# Nanobody recognition of an Lrp/AsnC family regulator

The target is an Lrp/AsnC family transcriptional regulator from Bacteroidota.

Target sequence: MDIKIDEFDQKIMEILQRNARTTIKEIAGEVGMSSTPVFERIKKLEKHGYIDRYVALLNEAKLGYKMVAFVQISLTLHNLDEVNAFVDRITAFPEVMECYHTTGESDFLVKILVRDMDRFNEFILYKLSEIENLGHVRTQFALSTRKRTTEIGFK

Starting nanobody (both chains are numbered sequentially, with no antibody numbering scheme): QVQLVESGGGLVQAGGSLRLSCAASGYTSGIFAMGWYRQAPGKERELVAGITMRDGTAYYADSVKGRFTISRDNAKNTVYLQMNSLKPEDTAVYYCAAFLLGGDKLAYWGQGTQVTVSS

The predicted pose of the binder on its target:
Amino acid sequence: MDIKIDEFDQKIMEILQRNARTTIKEIAGEVGMSSTPVFERIKKLEKHGYIDRYVALLNEAKLGYKMVAFVQISLTLHNLDEVNAFVDRITAFPEVMECYHTTGESDFLVKILVRDMDRFNEFILYKLSEIENLGHVRTQFALSTRKRTTEIGFK
Amino acid sequence: QVQLVESGGGLVQAGGSLRLSCAASGYTSGIFAMGWYRQAPGKERELVAGITMRDGTAYYADSVKGRFTISRDNAKNTVYLQMNSLKPEDTAVYYCAAFLLGGDKLAYWGQGTQVTVSS
Repeated sequence: MDIKIDEFDQKIMEILQRNARTTIKEIAGEVGMSSTPVFERIKKLEKHGYIDRYVALLNEAKLGYKMVAFVQISLTLHNLDEVNAFVDRITAFPEVMECYHTTGESDFLVKILVRDMDRFNEFILYKLSEIENLGHVRTQFALSTRKRTTEIGFK
Repeated sequence: QVQLVESGGGLVQAGGSLRLSCAASGYTSGIFAMGWYRQAPGKERELVAGITMRDGTAYYADSVKGRFTISRDNAKNTVYLQMNSLKPEDTAVYYCAAFLLGGDKLAYWGQGTQVTVSS
């Protein structure tokens, strides 16, 4: 059974989404609580999975990852074993940042991040080409990233 | 559509050489890379060598580096695989592939040509 999320829990999550290094004391001051109930609420949110995990967000461009591709993929065989084998193979590639099972004309949308066109060619030639179940494949390269956020907007 | 025709396979003694050819026809202007793949009985298909059509950059599996050379002839829309110092482990069906960005398929495949290396 999911726990009830109140307005204070929501405010705590809003603060942590923006900066997870915000201290318990700082959060307490912002939400109008003492530190103990804030700590307990954060632990509750973590325990029940409302806070999934903490990660650092890296600056991809400064690290030399300059090419983003979106690949729409249709499979030729759609039985459960073939779909699961595809998902296991595609999500194992470190170049694949996101993989969505989608509605519409394609079966999957895959986001690929690589340093440059040579690394994209290598990914196609060495890795993607090994997947025999591919039907239609349509690739679009992002010219720029205009917005990318992990924040959920509550209300 | 792209059609691919392989040739040059056969039986050869260990230490020998073979040259595979793959001629592409149809919508060849959309091809960004071509490659040779091989599949031995009971094994998954693996890359042997690939080449980009724009600038001729070549890629090789570690198991064939120094022994195999991929090349291209853009005027004939043909890629070649020169296979030297052949080993029994190279025995497989060799498939030519052409890769397209966009369109209906990522790859078009040839029918395959058998390479058998006897000891």

All structures and binding effects described here are computed predictions, and none has been measured.

## 1. F32M, Y59W and F99K

The first mutant combines F32M in CDR1, Y59W in CDR2 and F99K in CDR3, and it underperforms the starting nanobody in silico. Two aromatic rings give way to flexible chains, one of them charged, while a third ring grows. Neither design docks reliably, so contacts cannot explain the difference. The starting sequence remains the reference, the design on which the next mutant is built.

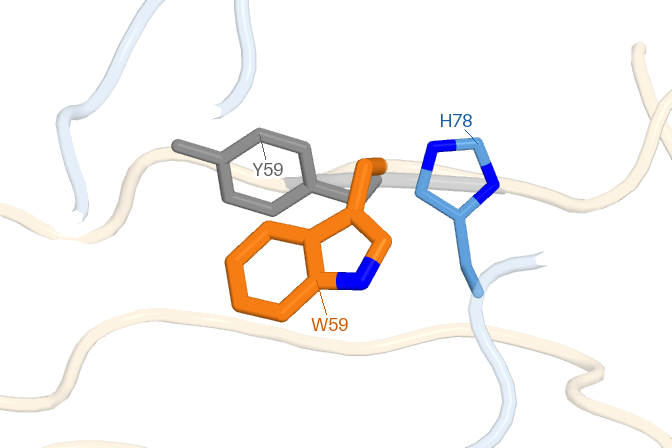
Y59W near target H78, with the old binder laid onto the new pose; in all close-ups the old side chain is gray, the new one orange and target residues blue. The close-ups each come from a single predicted structure, whose polar contacts are dashed; some don't hold up in repeat predictions, and the text doesn't count them.

## 2. T52N

With T52N in CDR2, predicted affinity is lower. A small, branched alcohol becomes a longer amide, but the placement on the target is uncertain both before and after, which leaves the cause open. T52 stays.

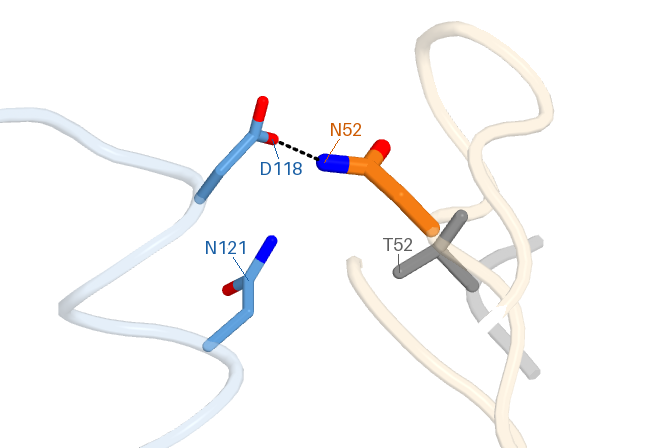
T52N with target residues D118 and N121.

## 3. Y59M

The CDR2 substitution Y59M is computed to be unfavorable. Methionine offers a flexible nonpolar chain in place of a flat ring and a hydroxyl. There is still no trustworthy binding geometry in which to interpret that exchange, and the reference is unchanged.

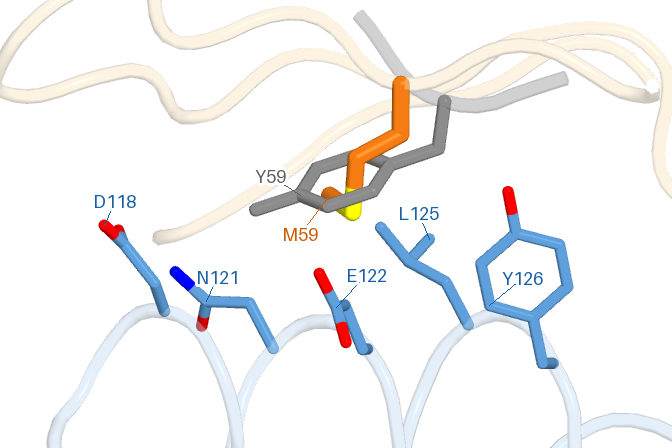
Y59M with target residues D118, N121, E122, L125 and Y126.

## 4. T52S, T57R and K105R

This mutant carries T52S and T57R in CDR2 and K105R in CDR3, and it is predicted to bind more tightly. A defined pose now emerges. The nanobody's R57 lies against D118 on a target helix and forms salt bridges with D118 and E122, although it also comes near the positively charged R119. S52 only grazes target N121, while R105 makes a main-chain hydrogen bond with V137 on a target strand.

Arginine is a natural partner for the acidic side of this helix, and that pairing may help settle the pose. The substitutions arrive together, however, so none can be credited individually. All three enter the new reference.

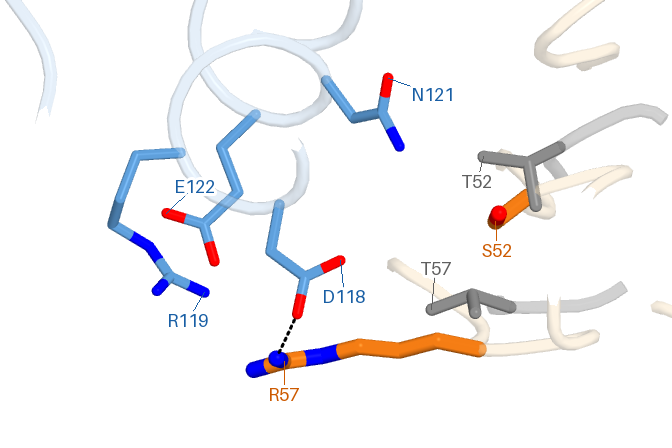
T57R and T52S with target residues D118, R119, N121 and E122.

## 5. G50I

G50I, at the start of CDR2, is computed to be strongly unfavorable. In the reference, G50 makes glancing contact with target L125; with isoleucine, the nanobody no longer docks convincingly. Glycine probably leaves room for the target helix to approach, and a branched side chain would fill that space even though it matches leucine in hydrophobicity. G50 is retained.

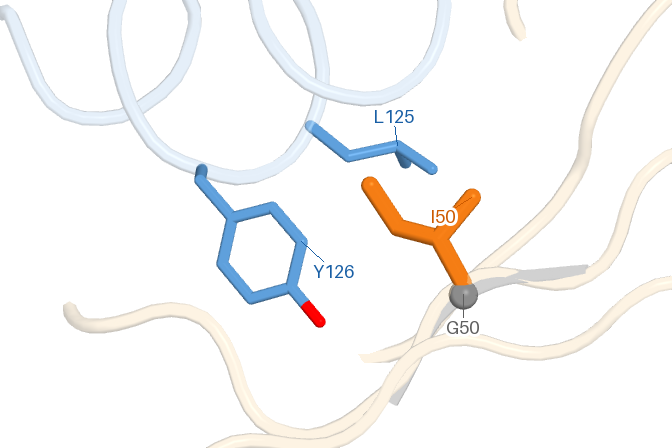
G50I laid onto the earlier design's pose, with target residues L125 and Y126.

## 6. A33L

Predicted affinity is much higher with A33L in CDR1. Alanine makes no consistent contact, whereas leucine reaches target N121, I124 and L125. Its branched hydrocarbon appears to fill vacant space against the largely nonpolar face of the helix.

The surroundings adjust as well. The nanobody's Y59 gains hydrogen bonds to target D118 and N121 and now rests against D118. Two like-charge encounters disappear, between nanobody D55 and target D118 and between nanobody R57 and target R119, while nanobody F32 loses contact with target M117. The benefit may therefore include a better seating of the whole helix. This mutant becomes the reference.

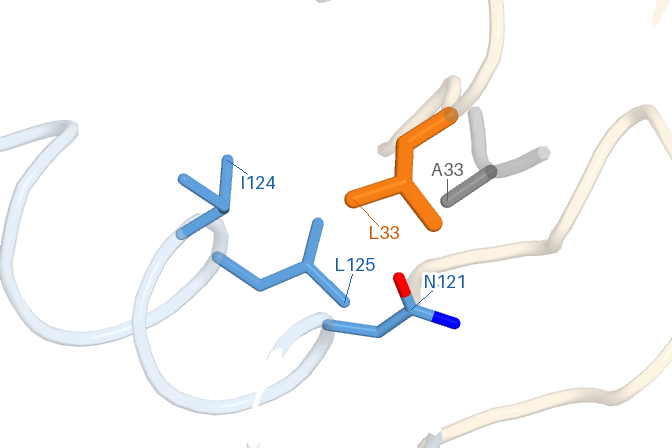
A33L with target residues N121, I124 and L125.

## 7. F32L, Y59F and R105T

Together, F32L in CDR1, Y59F in CDR2 and R105T in CDR3 underperform in silico. F32 lies against target F120 and I124, whereas L32 keeps F120 and trades I124 for M117. F59 covers the same helix residues as tyrosine but lacks the hydroxyl that bonds to D118 and N121. R105, whose main chain pairs with target G135 in the current reference, gives way to a threonine that merely brushes G135 and H136.

Elsewhere, nanobody D55 again approaches the like-charged target D118, and nanobody L101 gains contact with target F141. This mutant alone cannot show which change is costly, and none is kept.

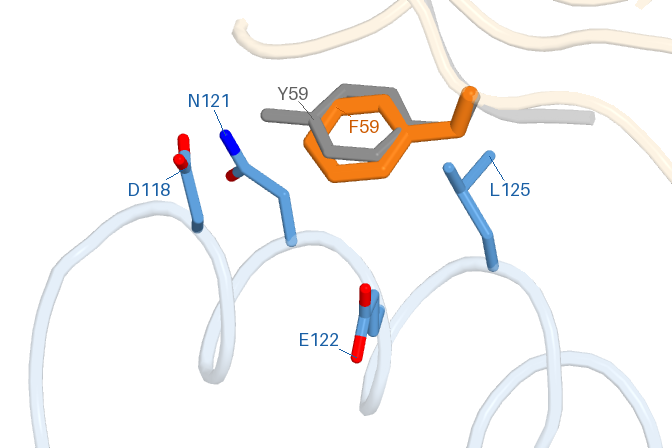
Y59F with target residues D118, N121, E122 and L125.

## 8. G102E

The CDR3 substitution G102E is computed to be favorable. Glycine only skims V137 and R138 on the target strand. Glutamate lies along R138 and forms a salt bridge with it, supplying both contact surface and a complementary charge.

The neighboring nanobody residue L101 also gains a backbone hydrogen bond to target T139 and contact with F141. This suggests that the ion pair helps hold the loop in register along the strand. E102 is carried into the new reference.

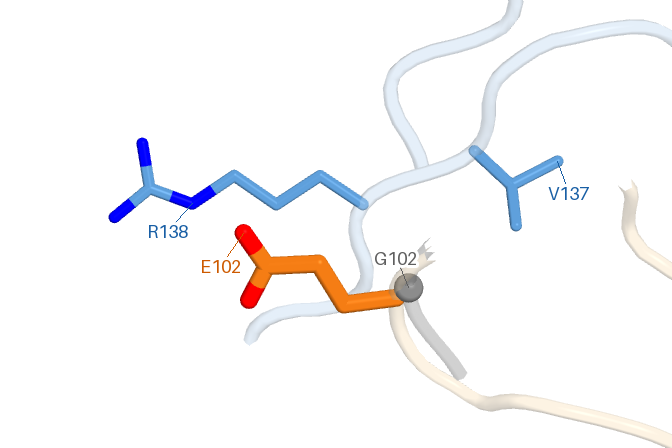
G102E with target residues V137 and R138.

## 9. F99H

With F99H in CDR3, the nanobody is predicted to bind much more weakly. Phenylalanine spans target I124, L125 and S129, but the smaller, more polar histidine retains only I124. The nanobody's framework residue Y37 picks up contact and a hydrogen bond with target S129, while its Y59 no longer rests against D118.

The likely cost is poorer coverage of a hydrophobic patch, which the new polar interaction does not repay. F99 stays.

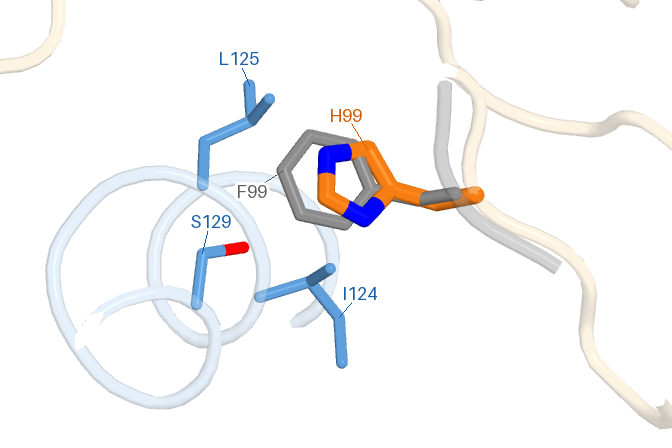
F99H with target residues I124, L125 and S129.

## 10. D104H

D104H in CDR3 leaves predicted affinity essentially unchanged. Both residues form a main-chain hydrogen bond with target H136, and histidine adds some contact with that residue to no evident benefit. The position seems to work chiefly through its backbone, which either side chain can support. The reference keeps D104.

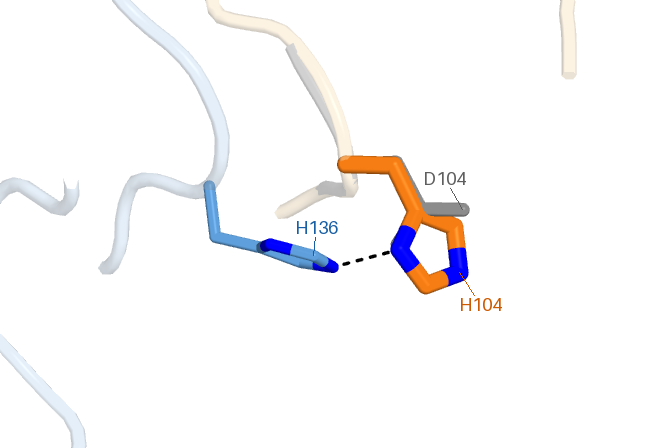
D104H with target residue H136.

## 11. R105K

Restoring the original CDR3 lysine through R105K is computed to be neutral. In the current reference, arginine has only marginal contact with target L134, G135 and V137, and lysine is similarly peripheral beside G135, H136 and V137. Exchanging one long cation for another appears to matter little at this edge of the interface. R105 remains.

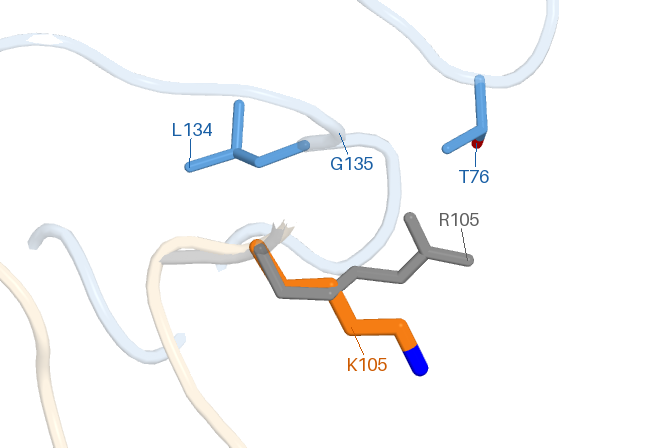
R105K with target residues T76, L134 and G135.

## 12. L101Y

The CDR3 mutant L101Y underperforms by a wide margin in silico. Leucine nestles among target F120, T139 and F141, where helix and strand meet, while its backbone hydrogen-bonds to T139. Tyrosine preserves the main-chain pairing with T139 and the contact with F141. It loses the close fit against F120 and T139, along with a further backbone hydrogen bond to T139.

Nanobody E102 gains contact and a hydrogen bond with target H136, and R105 regains its main-chain bond with target G135, but these do not compensate. The recess probably suits a compact aliphatic group better than a long, rigid phenol. L101 is retained.

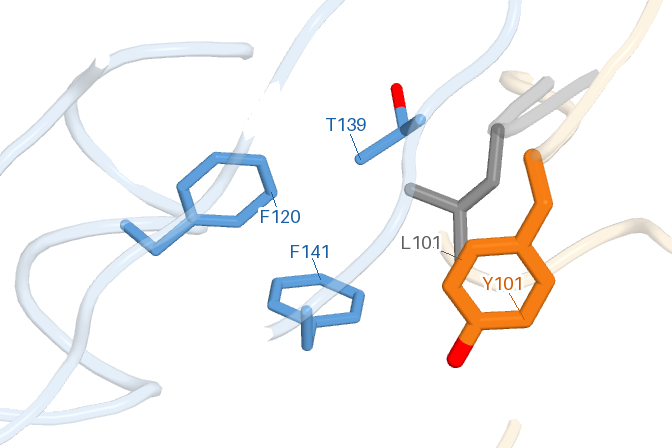
L101Y with target residues F120, T139 and F141.

## 13. G103Y

Predicted affinity is lower for G103Y in CDR3. The main-chain hydrogen bond to target V137 survives, and a backbone hydrogen bond to H136 is added, so the contacts do not account for the decline. One possibility is that the loop follows the strand more easily with the conformational freedom of glycine. The reference is unchanged.

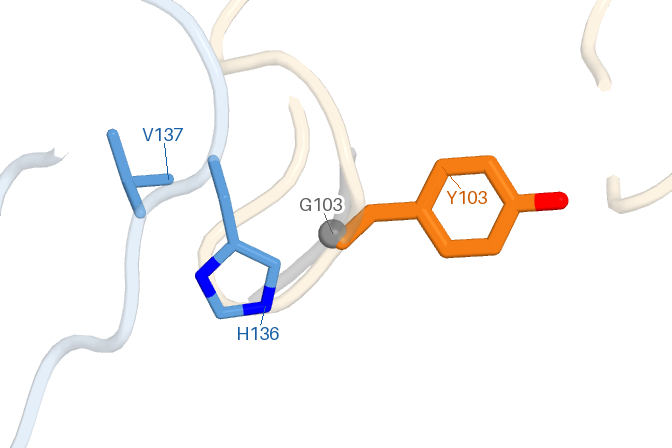
G103Y with target residues H136 and V137.

## 14. F99W, L101N and E102L

A mutant bearing F99W, L101N and E102L, all in CDR3, is predicted to bind far more weakly. W99 still covers target I124 and L125 but gives up S129, which nanobody Y37 now touches. The polar N101 only grazes target T139 and F141, without leucine's packing or backbone bonds. L102 makes no lasting contact, so the salt bridge to target R138 is gone.

The disruption spreads: nanobody G103 and D104 lose their main-chain bonds to target V137 and H136, and F32 loses contact with target I124. The loop appears to peel away from the strand, although the effect cannot be assigned to any one substitution. All three are discarded.

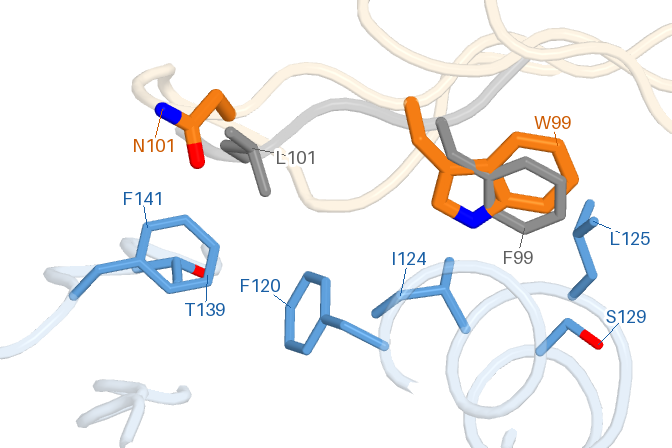
L101N and F99W with target residues F120, I124, L125, S129, T139 and F141.

## 15. Y59F

On its own, Y59F in CDR2 performs about as well as the reference in silico. The hydrogen bonds to target D118 and N121 vanish, but the ring still lies across D118, N121, E122 and L125. The ring therefore seems to matter more than the hydroxyl, perhaps because water can satisfy the same polar groups.

This also suggests that the decline in mutant 7 owes more to F32L, R105T or the combination, though that mutant lacks E102. Y59 is kept.

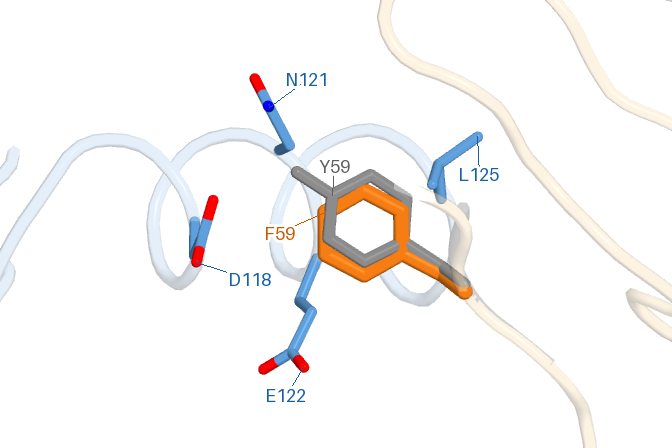
Y59F with target residues D118, N121, E122 and L125.

## The resulting design

The best design overall is mutant 8, which carries A33L, T52S, T57R, G102E and K105R. It has a confidently modelled interface and is predicted to bind much more tightly than the starting nanobody.

Final sequence: QVQLVESGGGLVQAGGSLRLSCAASGYTSGIFLMGWYRQAPGKERELVAGISMRDGRAYYADSVKGRFTISRDNAKNTVYLQMNSLKPEDTAVYYCAAFLLEGDRLAYWGQGTQVTVSS

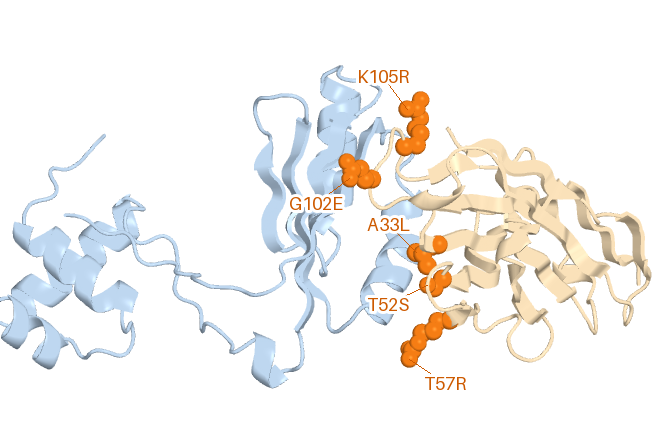
The final complex, with the target in pale blue, the nanobody in pale orange and side chains that differ from the start as orange spheres.

## What this target asks of a binder

The predictions favor hydrophobic coverage of the target helix around F120, I124 and L125. The nanobody supplies it through F32, L33 and F99, with leucine far preferable to alanine at 33 and phenylalanine to histidine at 99. Position 59 is well served by either tyrosine or phenylalanine, and R57 offers a positive charge to target D118. Framework residues L47, Y37 and Y60 add packing and hydrogen bonds around target L125 and Y126, but are not varied here.

Along the target strand, the models favor a CDR3 whose backbone pairs with H136, V137 and T139. The nanobody's L101 fits a compact nonpolar side chain between target F120 and F141, and its E102 provides an acidic partner for target R138. Its L106, also untested, covers target L128, L134 and V137. Nanobody position 104 accepts aspartate or histidine, and 105 accepts arginine or lysine.

The predictions argue against adding bulk at nanobody G50 or G103, placing a polar side chain at 99, or replacing L101 with a large aromatic ring. Extra hydrogen bonds are not computed to make up for lost hydrophobic fit.